# Design review: an antibody Fv against ribosomal protein uL11

The target was large ribosomal subunit protein uL11 from Rhabditida, possibly a single domain of it.

Target sequence: MSKLVLNNVVSVKHNGDLTVEQVINIARQMRPRSMAKKLEGTVKEILGTAQSVGCTVNGQHPHDIVDAIRSGDIVIPED

The site was largely helical, with a hydrophobic patch flanked by polar residues.

Starting Fv: VH: EVQLVESGAEVKKPGSSVKVSCMASGGTSSFITYSWVRQAPGQGLEWMGGIILNFRKANYAQKFQGRVTITADASTSTVYMELSSLRSEDTAVYYCARESFNITPDSVDDDRYVWGQGTTVTVSS VL: QSALTQPASLSGSPGQSITISCSGSSSGNVSFDGVSWYQQHPGKAPKLIIYDVSKRPSGVSDRLSGSKSGTTASLTISGLQAEDEADYYCSSFDGLLQEVFGGGTKLTVL

This is the structural model for those sequences.
């Protein structure tokens, strides 16, 4: 059963947790379809979606990651 | 390689509902989205909605809002599209399509975008 | 009233090059950096041939190329062959998941 597998495997579809680096990598690939002017904006789009469904990023609530980006505690590359 | 296999053809009466399934085989861990796209006889492609599988977050074209529901079962790698209140103009081939994105730079990725074979839904009285 | 306009049909002779256009009509598309092209033979599912304007998936012939200028994307097929006879659709995205298709172009190889 997939629930038991989730206890032993770390992946987006199993644990619902992402790292900031994984989000950045996804954002780079989605950059062409994003209306945001910078990679940071695309990252925030993904974080907003993750927040709406209760996924965590770096083990934290996505809103906390967005706040850290705004404060400069987490720096998103230009590209 | 990823392959998408859709459920079989359906003949439906007006006012009923249809639920089409799309099962993926193959593929690796990825960030995945699915789209449902239909094509009426002799007409072009029409996007109905999609789902981000990792988040189970669905989004719908405004035209279909309220009539279409897209869901996923990660344990069986299957996505579903249900269209309610069917009318004759809903007669079409219904395609699923899967897009994958690398989670990490070292991920072995599948084909970027793969289509199912299509499910013919005929709505007639 | 697709947000993306394509010519309904085009034709060319074997060996020629042909270009299929895909233009934004009005409205909210700021950038065409995410334009995709799909090829569809009769009775078959569409197949992705170009994504992100100009990138080819693995296995797609280098005779097919994509470009854009402003809000017009172009698919160019060089060295036309009988197998290129198909319907061609462009698409773009309005956000991470929202997709819009052009009306399609029927390409005939004479």
């Amino acid at each position: 059963m997939s629930k038991l597998v989730l206890n032993n495997v770390v992946s987006v579809k199993h644990n619902g947790d992402l790292t900031v680096e994984q989000v950045i990598n996804i954002a780079r690939q989605m950059r062409p379809r994003s209306m945001a002017k910078k990679l940071e904006g695309t990252v925030k789009e993904i974080l907003g979606t993750a927040q709406s469904v209760g996924c965590t990023v770096n083990g934290q609530h996505p809103h906390d990651i967005v706040d850290a980006i705004r404060s400069g505690d987490i720096v998103i590359p230009e590209d | 390689e990823v392959q998408l296999v859709e459920s079989g053809a359906e003949v439906k009466k007006p006012g009923s509902s249809v639920k089409v399934s799309c099962m993926a085989s193959g593929g690796t861990s990825s960030f995945i989205t699915y789209s449902w796209v239909r094509q009426a006889p002799g007409q072009g492609l029409e996007w109905m909605g999609g789902i981000i599988l990792n988040f189970r977050k669905a989004n719908y074209a405004q035209k279909f809002q309220g009539r279409v529901t897209i869901t996923a079962d990660a344990s069986t790698s299957t996505v579903y599209m249900e269209l309610s209140s069917l009318r004759s103009e809903d007669t079409a081939v219904y395609y699923c399509a899967r897009e994958s994105f690398n989670i990490t730079p070292d991920s072995v990725d599948d084909d970027r975008y793969v289509w199912g074979q299509g499910t013919t839904v005929t709505v007639s009285s | 009233q697709s947000a993306l306009t394509q010519p309904a049909s085009l034709s060319g002779s074997p060996g020629q090059s042909i270009t299929i256009s895909c233009s934004g009509s009005s409205s909210g598309n700021v950038s065409f950096d995410g334009v995709s092209w799909y090829q569809q033979h009769p009775g078959k599912a569409p197949k992705l041939i170009i994504y992100d304007v100009s990138k080819r998936p693995s296995g797609v012939s280098d005779r097919l190329s994509g470009s854009k200028s402003g809000t017009t994307a172009s698919l160019t097929i060089s060295g036309l062959q009988a197998e290129d006879e198909a319907d061609y659709y462009c698409s773009s995205f309005d956000g991470l998941l929202q997709e819009v298709f052009g009306g399609g172009t029927k390409l005939t190889v004479l």

The patch comprised target L18, I26, M30, I46, T49, A50, V53 and C55, with Q22, N25, Q29, P32 and R33 alongside. Numbering runs sequentially along each chain. All structures and binding effects here were computed, and none was measured in a laboratory. Each mutant was built on and compared with the incumbent, the best design so far.

## 1. Heavy-chain N54I + I103Y

N54 grazed target C55, while I103 lay against target Q22 and made a backbone hydrogen bond with N25. For this pair, predicted binding was far higher, and it became the incumbent. I54 reached target L18, and Y103 covered L18, Q22 and I26 while keeping the bond. Burying more hydrophobic surface probably helped, though neither swap was isolated.

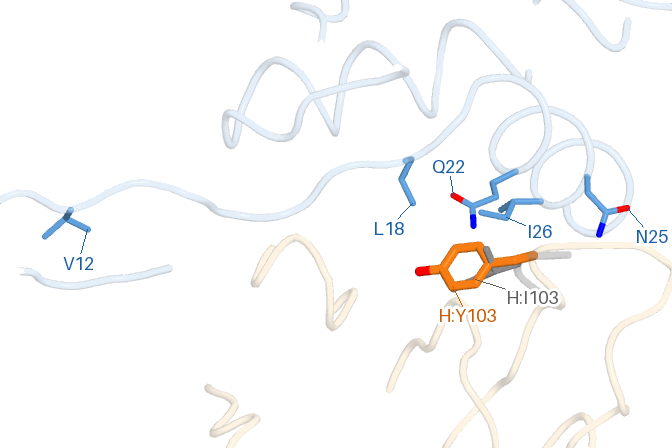
Heavy-chain I103Y near target L18, Q22, N25 and I26, with the old side chain gray, the new orange and the target blue. Each close-up shows one of several predicted models, with close polar atoms joined by dashes; the text counts only contacts that most of the models share.

## 2. Heavy-chain N102S + Y103G + light-chain D33F

N102 made a backbone hydrogen bond with target Q29, Y103 covered L18, Q22 and I26, and D33 touched P32. These swaps appeared to leave predicted affinity far lower. The backbone bonds and P32 contact survived, so losing the tyrosine ring was the likeliest cause.

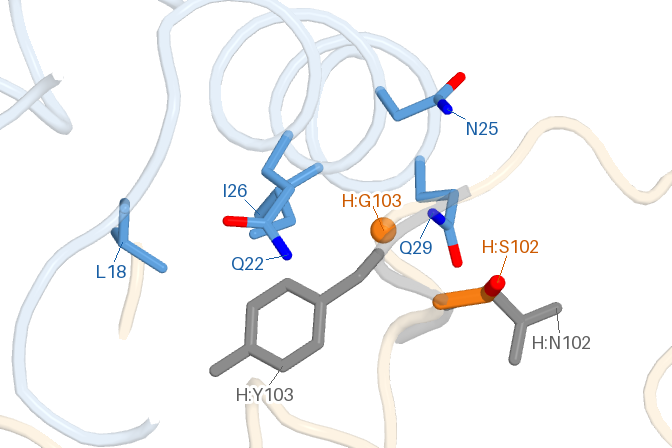
Heavy-chain Y103G + N102S near target L18, Q22, I26 and Q29.

## 3. Heavy-chain Y103I + light-chain F93Y

Y103 spanned target L18, Q22 and I26, and F93 rested against R33. Judged against the incumbent, this mutant had diminished predicted binding. The Fv moved, and although Y93 still met target R33, I103 reached only I26. Isoleucine seemed too small to replace the ring.

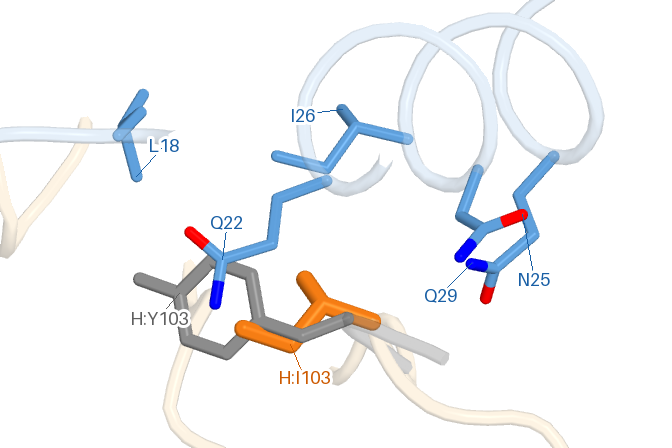
Heavy-chain Y103I near target L18, Q22 and I26.

## 4. Heavy-chain I54P + light-chain F93L

I54 touched target L18, and F93 touched R33. The modelled effect was greatly reduced engagement. P54 lost target L18 and only brushed N15, while L93 stayed against R33. Proline may have distorted its loop, or leucine may have supported the arginine less well than a flat ring.

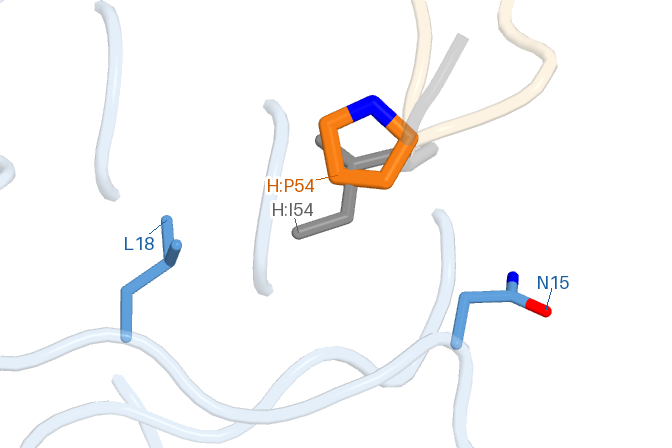
Heavy-chain I54P near target N15 and L18.

## 5. Heavy-chain F101Y + light-chain D33E

F101 sat against target Q29, M30 and R33, and D33 against P32. This mutant was predicted to perform worse than the incumbent. Y101 traded packing against target R33 for a hydrogen bond, while E33 kept the P32 contact. The bond perhaps failed to repay stripping water from the hydroxyl.

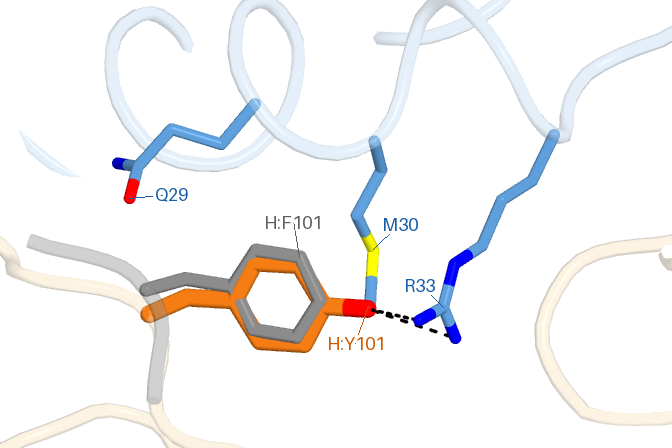
Heavy-chain F101Y near target Q29, M30 and R33.

## 6. Heavy-chain F31Y + E99D + light-chain L96S

F31 covered target I26 and M30, and E99 formed a salt bridge with R33. L96 touched target M30 and E45, with a backbone bond to R33. Computed binding deteriorated sharply. D99 kept the bridge, but Y31 lost target M30, S96 disengaged and the Fv moved. Uncovering the methionine was a plausible cost.

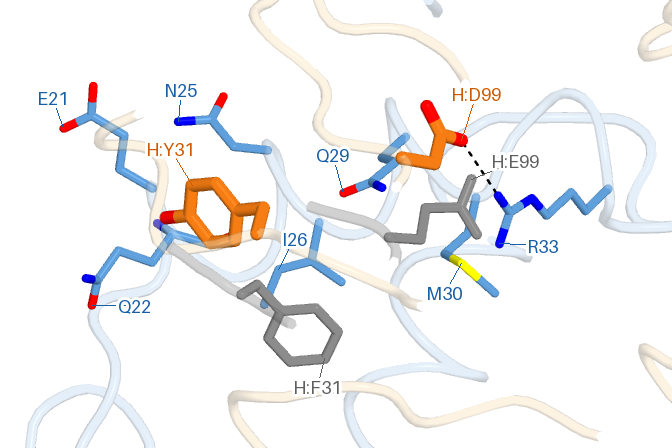
Heavy-chain F31Y + E99D near target I26, Q29, M30 and R33.

## 7. Heavy-chain F55Y + light-chain D33F

F55 nestled among target L18, T49, A50, V53 and C55, and D33 met P32. For this pair, predicted binding was far lower. The complex could not be placed reliably, so the new contacts were unknown. A hydroxyl may have suited that greasy pocket poorly, though D33F could also have contributed.

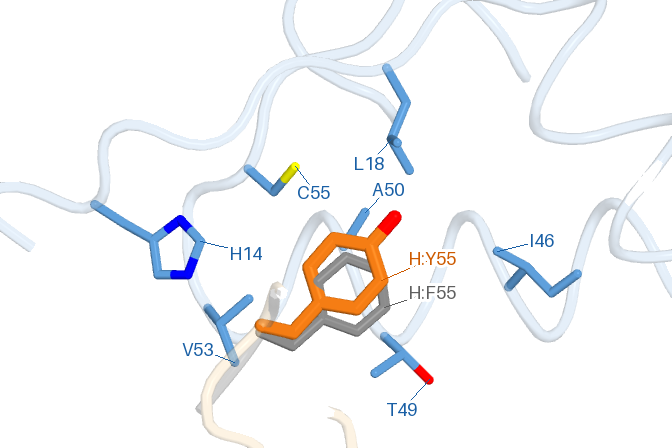
Heavy-chain F55Y, overlaid on the earlier complex, near target L18, T49, V53 and C55.

## 8. Heavy-chain F31M + light-chain L96E

Both old residues touched target M30, with F31 also on I26 and L96 on E45 and R33. The swaps seemed to leave modelled affinity far lower. The Fv shifted, M31 kept only target I26, and E96 found no lasting partner. Target M30 again lost cover, and its neighbour in the site, E45, may have repelled the glutamate.

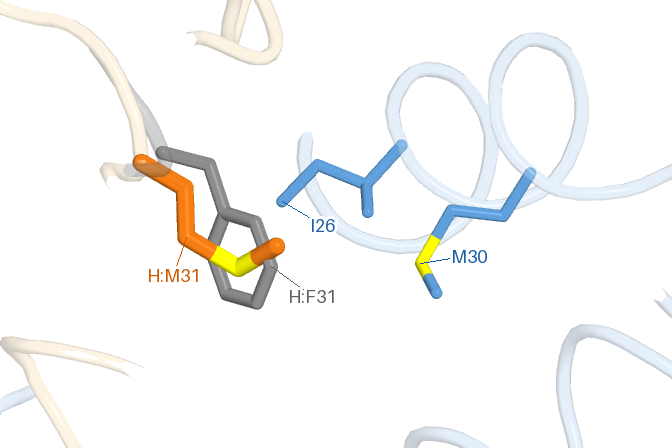
Heavy-chain F31M near target I26 and M30.

## 9. Heavy-chain S30N + T104Y + light-chain F93Y

S30 had no persistent contact, T104 skimmed target N25, and F93 lay against R33. Together the swaps conferred improved predicted binding, and all were carried forward. Y104 settled against target E21 and Q22, hydrogen-bonding to the latter, while N30 and Y93 added no contacts. A ring with a polar tip plausibly suited this polar edge, though T104Y was not tested alone.

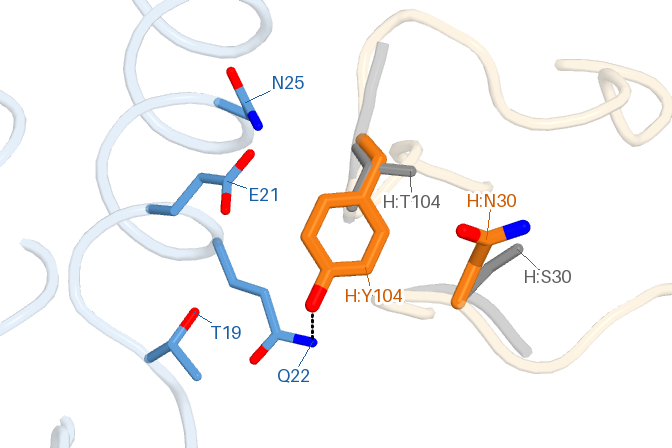
Heavy-chain T104Y + S30N near target E21, Q22 and N25.

## 10. Heavy-chain F55L + N102L + light-chain S31N

F55 filled the pocket around target V53, and N102 bonded to Q29. S31 hydrogen-bonded to the target backbone at P32 and touched R33. Predicted engagement was greatly reduced. No dependable arrangement emerged, so an underfilled pocket was only one possible explanation.

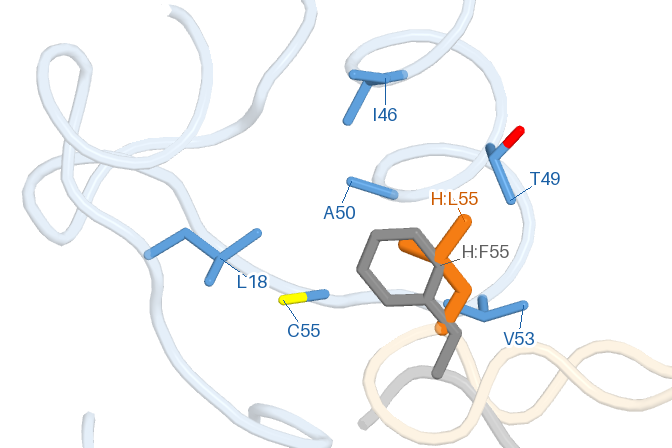
Heavy-chain F55L, overlaid on the earlier complex, near target L18, T49, V53 and C55.

## 11. Heavy-chain P105L + light-chain G34I

P105 rested on target N25, and G34 shared a backbone-to-backbone hydrogen bond with P32. The mutant performed far worse than the incumbent in the predictions. I34 pressed against target P32 and R33 without that bond, and L105 only skimmed N25 and R28. The Fv shifted, and heavy-chain Y104 lost its packing. Bulk replacing glycine may have pushed the partners out of register.

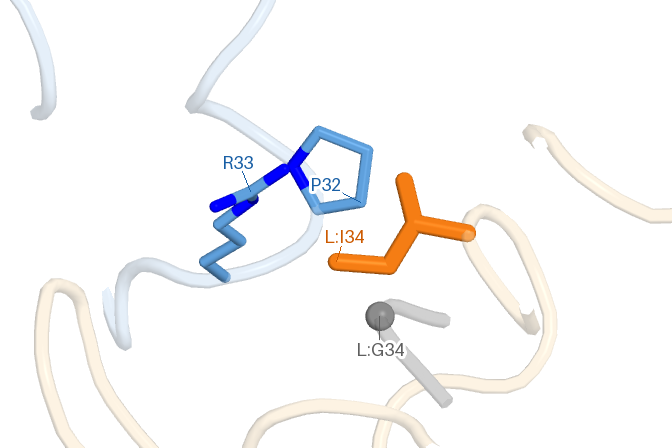
Light-chain G34I near target P32 and R33.

## 12. Heavy-chain I54V + light-chain G34R

I54 touched target L18, and G34 bonded to the P32 backbone. Modelled binding deteriorated steeply. The Fv adopted another orientation, with V54 on target I26 and M30 and R34 hydrogen-bonded to Q51. This again suggested little room for a large side chain in the glycine's place.

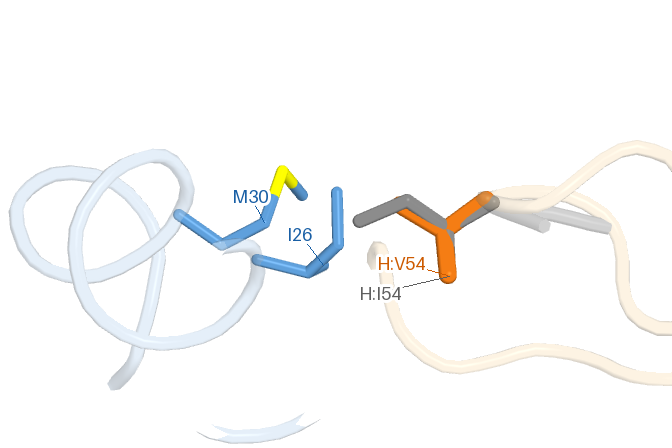
Heavy-chain I54V, with the earlier binder overlaid, near target I26 and M30.

## 13. Heavy-chain I54K + K57R + light-chain S31E

I54 met target L18, K57 met V53, and S31 engaged P32 and R33. For this mutant, expected binding was far lower. With no trustworthy placement, contacts could not explain why, although putting a charge beside target L18 was a plausible penalty.

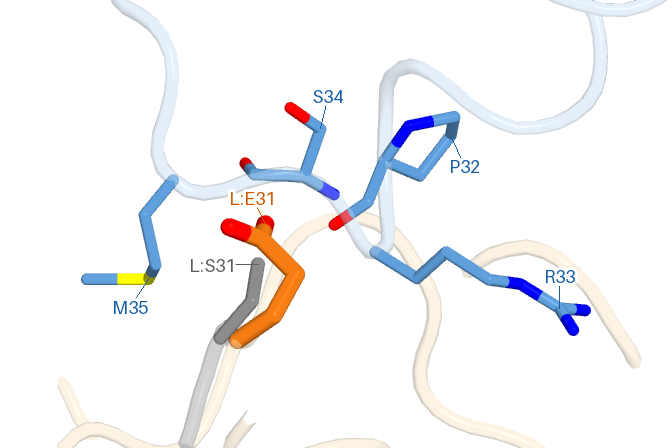
Light-chain S31E, overlaid on the earlier complex, near target P32, R33 and S34.

## 14. Heavy-chain F55L + light-chain G95S

F55 occupied the pocket around target V53, while G95 only brushed R33. The pair appeared to leave predicted affinity far lower. The complex was again too uncertain to read. A second setback involving F55L suggested that the pocket preferred a broad ring, although neither mutant isolated that swap.

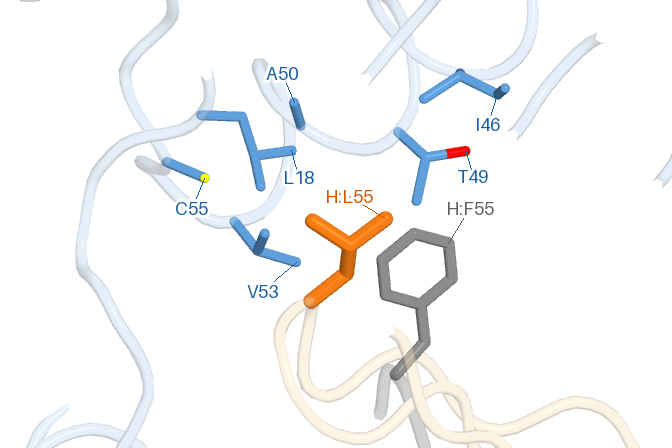
Heavy-chain F55L near target L18, T49, V53 and C55.

## 15. Heavy-chain F55W + light-chain D94E

F55 contacted target L18, T49, A50, V53 and C55, whereas D94 had no regular partner. Judged against the incumbent, the pair improved predicted binding and was carried forward. W55 met the same target residues, and E94 remained unengaged. The larger, mostly nonpolar indole probably filled the pocket better, though a contribution from D94E could not be excluded.

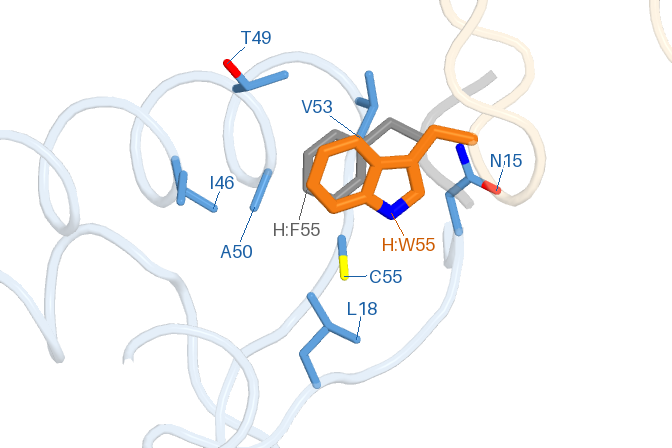
Heavy-chain F55W near target L18, T49, A50, V53 and C55.

## 16. Heavy-chain N102P + light-chain S31N

N102 made a backbone bond with target Q29, and S31 engaged P32 and R33. Predicted engagement was comparable, so the incumbent stayed. P102 kept its bond, and N31 bonded to the target backbone at P32 and S34. That addition may have been offset by N31 leaving target R33 and heavy-chain W55 leaving L18.

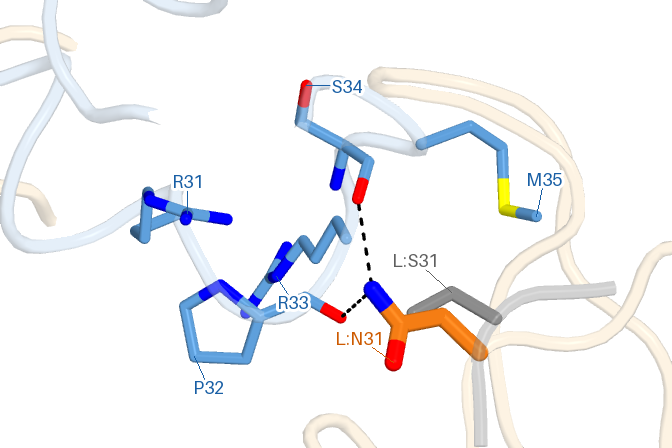
Light-chain S31N near target P32, R33 and S34.

## 17. Heavy-chain T33V + N102P

T33 lacked a stable contact, and N102 bonded to target Q29. The mutant was predicted to perform on par with the incumbent and was not adopted. V33 merely grazed target M30, P102 kept the backbone bond, and light-chain Y93 gained a hydrogen bond to R33. The Q29 bond apparently did not require asparagine.

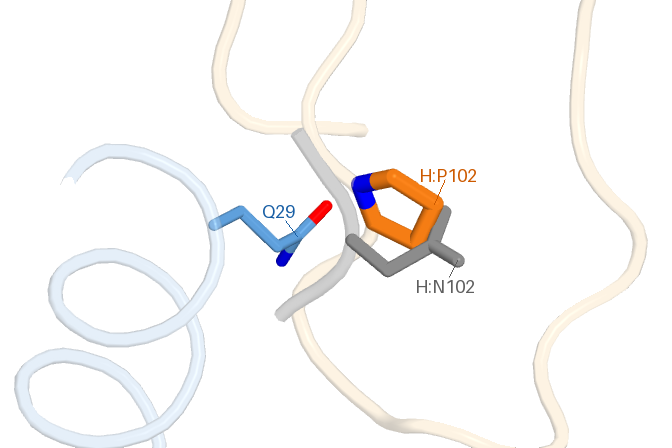
Heavy-chain N102P near target Q29.

## The resulting design and the target's preferences

Mutant 15 was the best overall, with a confidently modelled interface and far better predicted binding than the start. It carried heavy-chain S30N + N54I + F55W + I103Y + T104Y and light-chain F93Y + D94E.

Final Fv: VH: EVQLVESGAEVKKPGSSVKVSCMASGGTSNFITYSWVRQAPGQGLEWMGGIILIWRKANYAQKFQGRVTITADASTSTVYMELSSLRSEDTAVYYCARESFNYYPDSVDDDRYVWGQGTTVTVSS VL: QSALTQPASLSGSPGQSITISCSGSSSGNVSFDGVSWYQQHPGKAPKLIIYDVSKRPSGVSDRLSGSKSGTTASLTISGLQAEDEADYYCSSYEGLLQEVFGGGTKLTVL

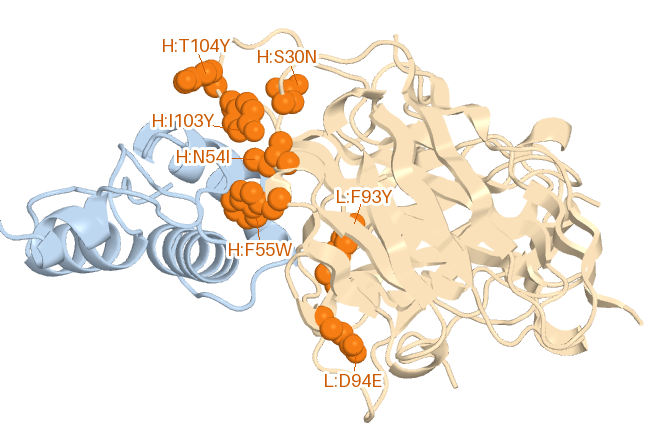
The final complex, with the target pale blue, the binder pale orange and side chains changed from the start as orange spheres.

The predictions favored broad aromatic cover from the heavy chain: W55 in the pocket around target V53, Y103 across L18, Q22 and I26, and Y104 at the polar E21 and Q22 edge, with nonpolar I54 in support. They also favored keeping target M30 covered by heavy-chain F31 and F101 and light-chain L96. Target R33 was best served by an acid at heavy-chain 99 and a ring at light-chain 93, and target P32 by a backbone bond from light-chain G34. Heavy-chain 102 tolerated proline.

The predictions disfavored smaller residues at heavy-chain 103, leucine or tyrosine at 55, and tyrosine at 31 or 101, as well as polar residues at light-chain 96 and bulk at light-chain 34. Because every mutant combined swaps, each of these preferences remained an inference.